# Binder mutants against a Stenotrophomonas nitroreductase domain-containing protein

The target is a nitroreductase domain-containing protein from Stenotrophomonas.

Target sequence: MHALSTLLWHTVCCQRTAESPMGFSLQQRPVPSAGAIHPVHLLVQLPLEGGQWARYNSMTHALDVLGHASTVLHGLCEEAGQVIRTEPGSLLLFVAEPAMTAAKYENPCSLVWRDAGVMQGALAIAAEALELNYCLLGITGDPWVGRLSEQCHLVGVGLAALGARP

Starting minibinder: GERIELSVDVDPKAALKRLKEYLEKNNIPKRFYRRIVKFFLRSALRAAEKNGDEDDEEYEELKELLEELEDDDDDFDDYYGYASSINEKR

Computed backbone of the complex, before any changes:
Amino acid sequence: MHALSTLLWHTVCCQRTAESPMGFSLQQRPVPSAGAIHPVHLLVQLPLEGGQWARYNSMTHALDVLGHASTVLHGLCEEAGQVIRTEPGSLLLFVAEPAMTAAKYENPCSLVWRDAGVMQGALAIAAEALELNYCLLGITGDPWVGRLSEQCHLVGVGLAALGARP
Amino acid sequence: GERIELSVDVDPKAALKRLKEYLEKNNIPKRFYRRIVKFFLRSALRAAEKNGDEDDEEYEELKELLEELEDDDDDFDDYYGYASSINEKR
């Protein structure tokens, strides 16, 4: 938990905000985002208690537990288990909300995927600094990510495994 | 909702050293990740100040490195720069 908290603080924690006409605040984080929009949400599977899922809240540096996500993401966890041989660690699921980027940009898809790659790369660099094993998997998170919300369109843009080094 | 508050509790000097070594080993210029490096530097400097180590030679080295990496990213327009005008809605 402490290593994960420090990892997130130095990469994705919001440091400053600005108001925008788009109905959400712009954020300055250590990782950049197109227009400072940050459409890629970070979901964390906690290693204890049956792999409960939480969303990283960049504004409060906290994890907001998602009670329904365990059921929705069950198939994702099974697929990840086929690829990951060693058990205890966290999963990091990258969930994009393209409508945020679309509020300012035409053709937001390339920017959203670029933001995902930038975040994933920054996490790898910071994980090395913290002596954490960090591995991007060949799993995007769809179709399960698309089922997380009926109110907004969500897209899976990556899955990573995070663990302590021996 | 349940909320789990998170704390920051790592040796920032050791983490910064490993980050610098990793970037050098992989031939990655520090400026690609300068904001990450700057946040680790700020954490290390705050830890030294909390311990009263401001006159330490290492503290001065870290301050000089932060100044070297410092750009004017207090301006949100500069911070939002990539993809700022291209593909923007008219």

All structures here, and every gain, loss or tie in binding, come from computation and not from measurement.

## The binder's first helix and N-terminal loop

The first mutant has valine in place of the binder's Tyr22, and predicted affinity holds about level. Tyrosine lies against target Ile125 and Glu128, whereas valine reaches only Glu128. Binder Arg18 gains a salt bridge to Glu128, which may offset the loss. The starting sequence remains the working design.

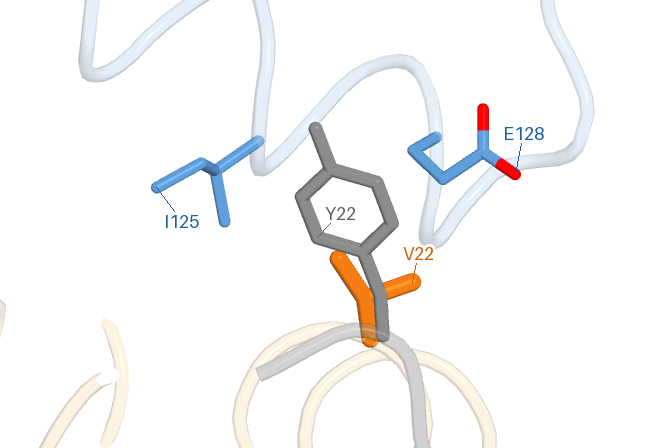
Valine in place of binder Tyr22 near target Ile125 and Glu128, with the old side chain gray, the new one orange and target residues blue. Each close-up shows one of several predicted models, with close polar atoms joined by dashes; the text follows the consensus of the predictions, so the two can differ.

With methionine in place of the binder's Leu6, the predicted effect is neutral. This loop residue still nestles among target Met1, Ser5, Tyr56, His61, Ala62 and Leu63, although its backbone hydrogen bond to His61 disappears. A flexible, nonpolar chain apparently fills the pocket adequately. Leucine stays.

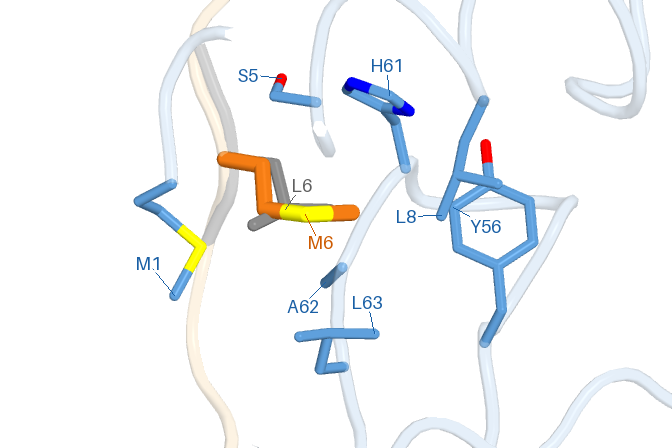
Methionine in place of binder Leu6, with target Met1, Ser5, Tyr56, His61 and Leu63.

Tyrosine in place of the binder's Val10 makes predicted affinity rise sharply. Valine touches only target Thr6. Tyrosine also reaches target Leu130 and His10, and hydrogen-bonds to that histidine, while binder Ser43 loses its own bond to it. A long aromatic side chain with a polar tip probably suits this partly polar surface. This mutant becomes the working design.

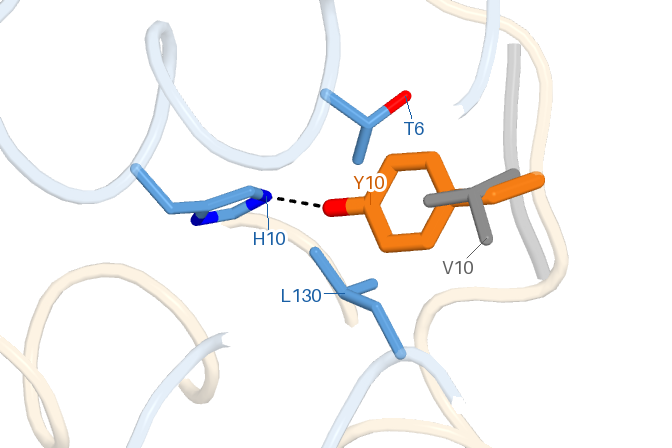
Tyrosine in place of binder Val10, with target Thr6, His10 and Leu130.

## The binder's loops and the surface around target Ile125

A mutant with phenylalanine in place of the binder's Ile28 is far inferior by the score. The loop isoleucine only grazes target Ile125, and the mutant cannot be placed reliably on the target. So marginal a contact does not explain the result, though the ring might disturb the binder's own fold. Isoleucine is retained.

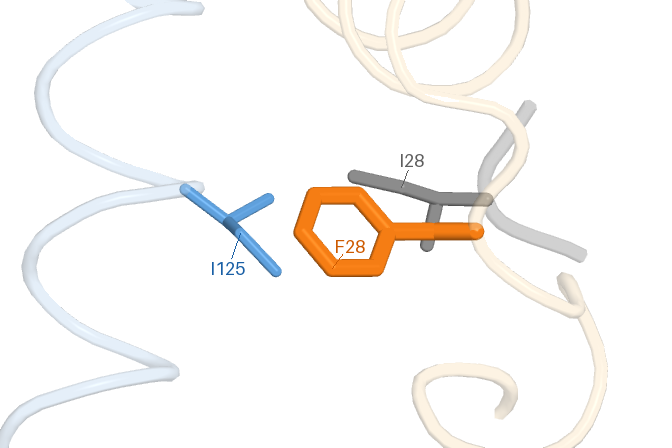
Phenylalanine in place of binder Ile28, with target Ile125.

With tyrosine in place of Glu2, histidine in place of Leu6 and phenylalanine in place of Asp78 in the binder, predicted affinity falls. The binder's N-terminal strand slips along the target's: the backbone at position 2 pairs with target Leu63 instead of Val65, and binder Ile4 moves into the pocket that held Leu6. The new histidine lies against target Trp9, and Phe78 finds no lasting partner. Polar histidine may fit the pocket poorly, but its role is not isolated. All three changes are dropped.

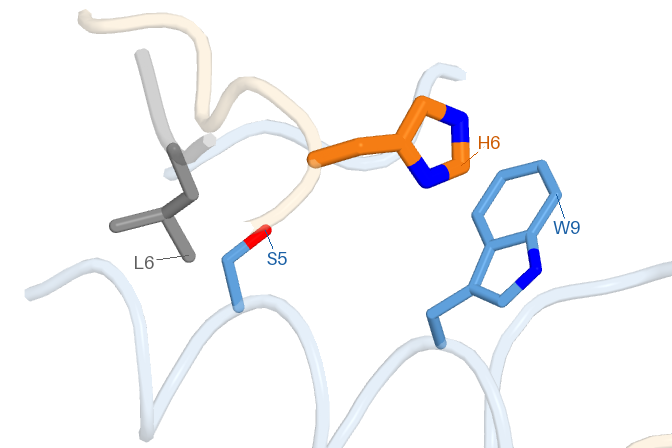
Histidine in place of binder Leu6, with target Ser5 and Trp9 and the old binder overlaid on the new pose.

The predicted effect is strongly negative for glutamine in place of Phe40, aspartate in place of Ser84 and tyrosine in place of Lys89 in the binder. No dependable binding arrangement emerges. In the working design, Phe40 covers target His10, Ala126, Ala129 and Leu130, and Ser84 brushes target Tyr105. Lys89 rests along target residues 104 to 106 and hydrogen-bonds to the backbone of Ala102 and Lys104. Disrupting either the nonpolar patch or the tail could be responsible, and the mutant is discarded.

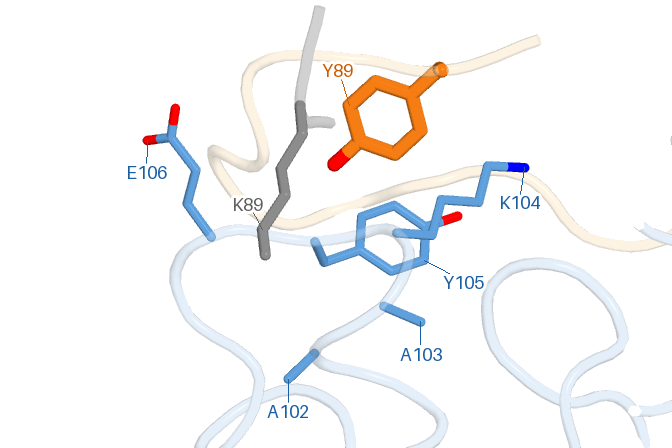
Tyrosine in place of binder Lys89, overlaid on the earlier design's pose beside target Ala102 to Glu106.

## The target's N-terminal helix and the binder's tail

Asparagine in place of both Tyr10 and Ser43, with glutamine in place of Asp75, gives a binder far inferior by the score. Asn10 gives up the tyrosine's contacts with target Thr6, His10 and Leu130 and only skims target His2. Asn43 hydrogen-bonds to target His10, and position 75 loses a faint contact with target Gln28. Given the earlier gain from tyrosine alone, its removal is the likeliest cause. The working design stands.

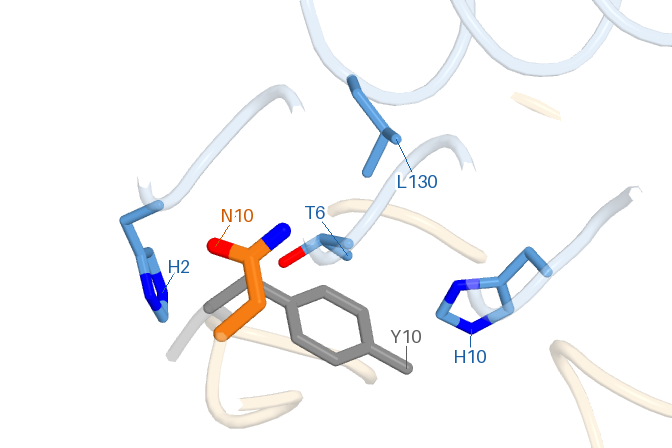
Asparagine in place of binder Tyr10, with target His2, Thr6, His10 and Leu130.

Predicted affinity falls with phenylalanine in place of the binder's Asn87. The backbone hydrogen bond from this tail position to target Glu106 vanishes, and the ring settles on no target residue. Farther away, binder Arg46 gains contact with target Trp9 and Gln15, but binder Tyr10 loses target Leu130. A bulky hydrophobe may unsettle the tail's backbone pairing, so asparagine stays.

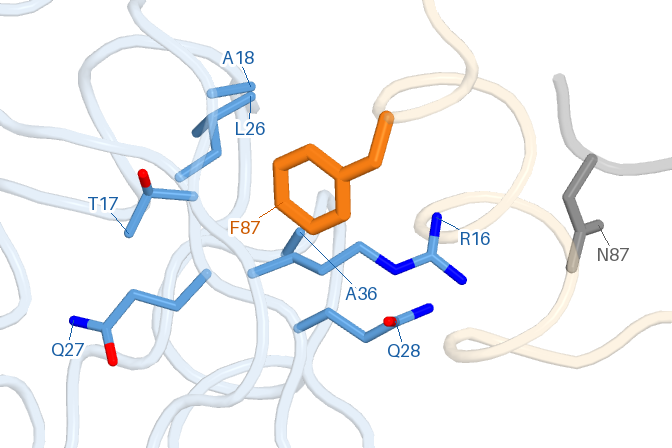
Phenylalanine in place of binder Asn87, with target Arg16, Leu26, Gln28 and Ala36 and the old binder overlaid on the new pose.

For phenylalanine in place of the binder's Leu6, the predicted effect is strongly negative. The ring keeps leucine's neighbors and adds target Leu4, but the backbone hydrogen bond to target His61 is lost. Methionine loses that bond without penalty, so the ring's rigid bulk is the more plausible problem. Leucine is kept.

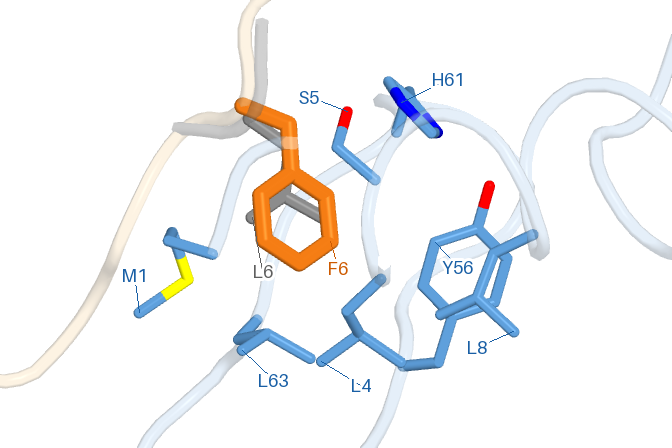
Phenylalanine in place of binder Leu6, with target Met1, Leu4, Ser5, Tyr56, His61 and Leu63.

Glutamate in place of the binder's Ser7 is superior by the score. The loop keeps its backbone hydrogen bond to target Ser5 and gives up the serine's bond to target His2. No new contact appears, so the contacts leave the gain unexplained. Glu7 joins the working design.

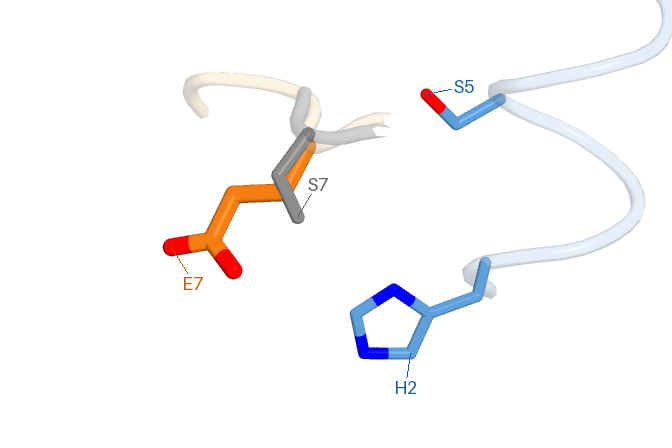
Glutamate in place of binder Ser7, with target His2 and Ser5.

## The binder's second helix, C-terminal region and strand

With glutamine in place of Phe32, asparagine in place of Phe39 and serine in place of Gly81 in the binder, predicted affinity rises. Position 32 has no persistent target contact in either form. Phe39 touches target Trp9, His10 and Pro30, whereas asparagine only just reaches Pro30, and binder Ser43 now sits against Trp9 and His10. Ser81 adds hydrogen bonds to the backbone of target Gly35 and Ala36, where glycine had no stable contact. A small hydroxyl group plausibly suits that loop, but credit cannot be assigned to one change. All three enter the working design.

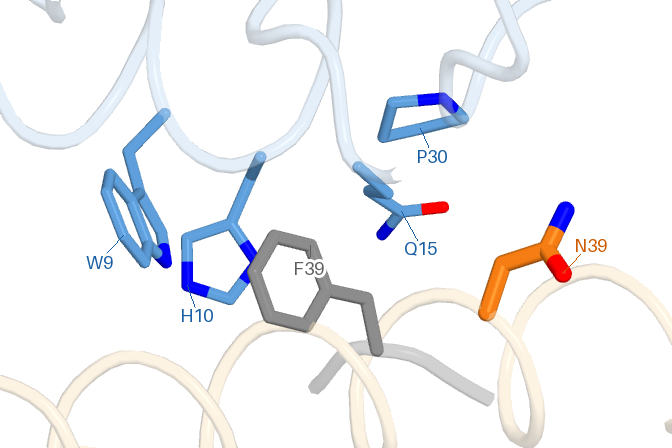
Asparagine in place of binder Phe39, with target Trp9, His10, Gln15 and Pro30.

Serine in place of the binder's Asp75 leaves predicted affinity essentially unchanged. Neither residue engages the target consistently from this loop, so the charge seems to matter little. Aspartate remains.

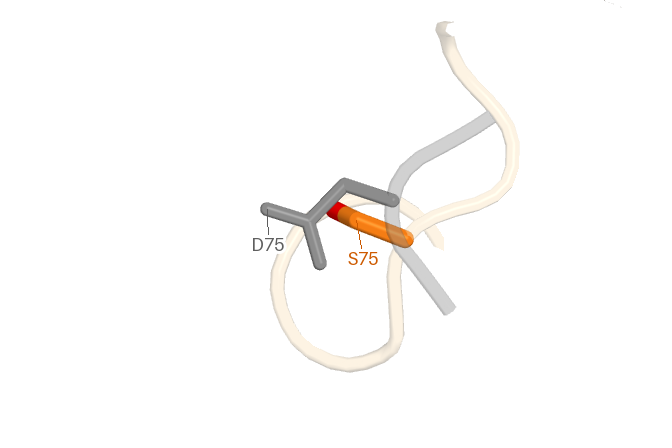
Serine in place of binder Asp75, with no target residue close enough to draw.

The predicted effect is neutral for isoleucine in place of Arg3, methionine in place of Lys20 and lysine in place of Arg42 in the binder. Arg3 leans on target Ala62, while isoleucine makes only glancing contact with Ala62, Leu63 and Asp64. The other two positions stay clear of the target. The strand probably relies more on backbone pairing than on this side chain. None of the changes is kept.

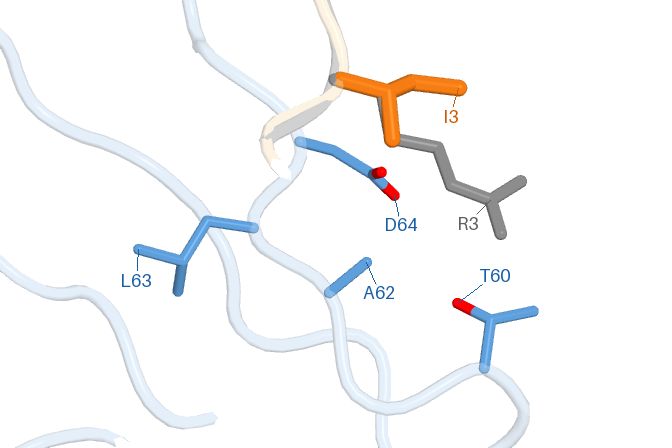
Isoleucine in place of binder Arg3, with target Thr60, Ala62, Leu63 and Asp64.

## The patches around target Ala129 and Trp9

Predicted affinity falls steeply with glutamine in place of both Arg18 and Arg46 and phenylalanine in place of Leu19 in the binder. Gln18 still touches target Ala129 and Glu131, but lacks arginine's salt bridge to Glu131 and its hydrogen bond to the Ala129 backbone. Gln46 loses target Trp9 and Gln15. Phe19 adds target Ile125 to leucine's contact with Ala129, and the binder shifts on the target. Lost arginine interactions and added bulk could each contribute. The mutant is set aside.

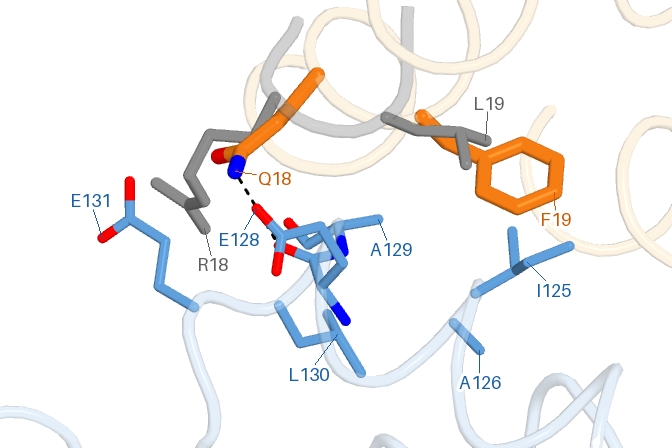
Glutamine in place of binder Arg18 and phenylalanine in place of Leu19, with target Ile125, Glu128, Ala129 and Glu131.

A binder with alanine in place of Pro12, isoleucine in place of Tyr22 and leucine in place of Lys50 is far inferior by the score. Position 12 remains off the interface, and Leu50 meets target Trp9 as lysine does. Ile22 keeps target Glu128 and adds Ala129, while binder Ile36 loses target Ile125. These modest differences do not account for so large a drop. The working design is unchanged.

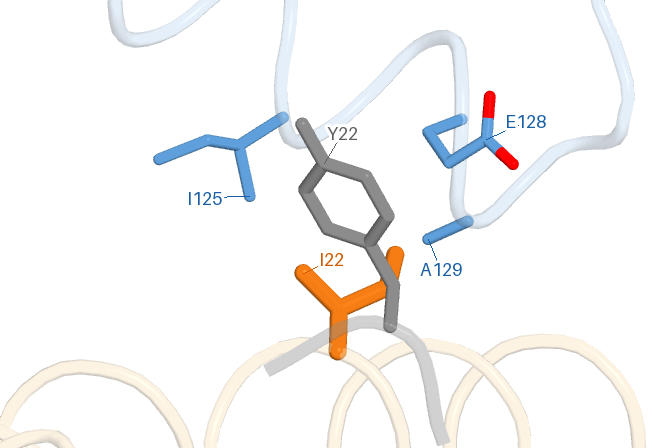
Isoleucine in place of binder Tyr22 in the triple mutant, with target Ile125, Glu128 and Ala129.

On its own, isoleucine in place of the binder's Tyr22 has a negative predicted effect, milder than the triple mutant's. It again adds target Ala129 to Glu128, but binder Leu19 loses Ala129 and binder Ile36 loses target Ile125. Isoleucine may displace its neighbors in a way that the smaller valine does not, although valine was tested in the starting design. Tyrosine stays.

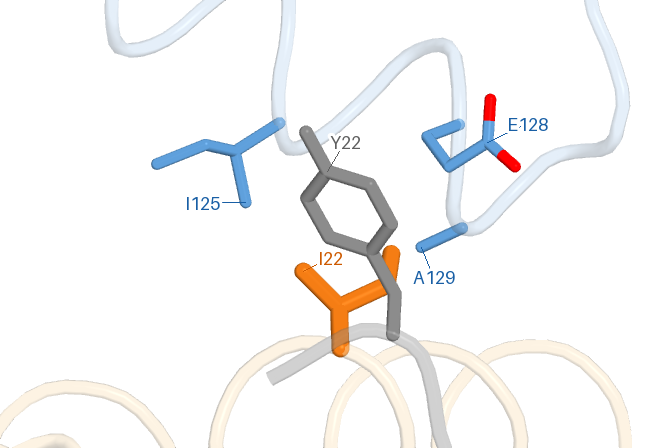
Isoleucine alone in place of binder Tyr22, with target Ile125, Glu128 and Ala129.

Isoleucine in place of Arg3, leucine in place of Lys50 and glutamine in place of Ile86 leave the binder about equal by the score. Ile3 again only skirts target Ala62 to Asp64, and position 86 holds no contact in either form. Leu50 preserves the contact with target Trp9, suggesting that a hydrocarbon chain serves there without lysine's charge. These changes are not adopted.

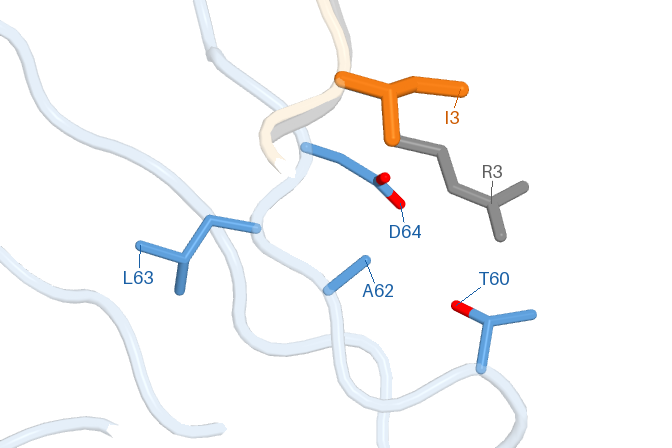
Isoleucine in place of binder Arg3, with target Thr60, Ala62, Leu63 and Asp64.

## The interface as a whole

The best design carries Glu7, Tyr10, Gln32, Asn39 and Ser81. It is far superior to the starting binder by the score, and its interface is modelled with confidence.

Final sequence: GERIELEVDYDPKAALKRLKEYLEKNNIPKRQYRRIVKNFLRSALRAAEKNGDEDDEEYEELKELLEELEDDDDDFDDYYSYASSINEKR

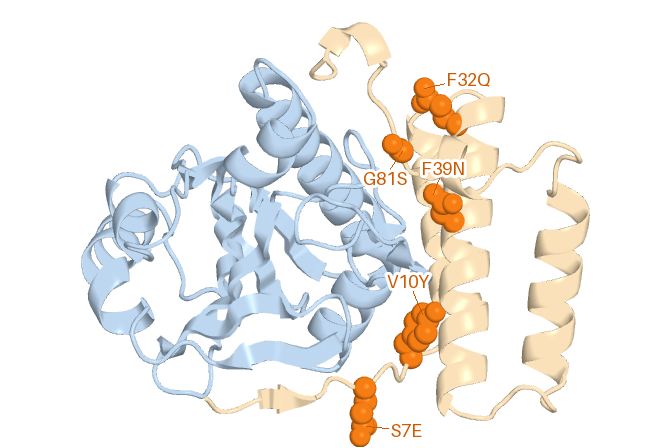
The final complex, with the target pale blue, the binder pale orange and side chains that differ from the start as orange spheres.

The predictions favor a binder whose N-terminal residues pair by backbone with target His61, Leu63 and Val65, with leucine or methionine at position 6. The clearest gain comes from tyrosine at 10, which spans target Thr6, His10 and Leu130 and hydrogen-bonds to the histidine. Glutamate is preferred to serine at 7 for reasons that are unclear.

In the binder's helices, the favored design keeps Arg18 paired with target Glu131, Leu19 against Ala129, Phe40 against His10, and the long chains of Arg46 and Lys50 against Trp9. The evidence for these comes from contacts and combined changes. Near the binder's C-terminus, Ser81 and Tyr82 hydrogen-bond to the target loop from Ser33 to Ala36, Tyr82 also bonds to target Asp115, and Asn87 to Lys89 follow target Lys104 to Glu106.

The predictions disfavor phenylalanine at binder positions 6, 28 and 87, and isoleucine at 22. Positions 3, 20, 42, 75 and 86 appear to tolerate change, with no predicted gain from the neutral mutants.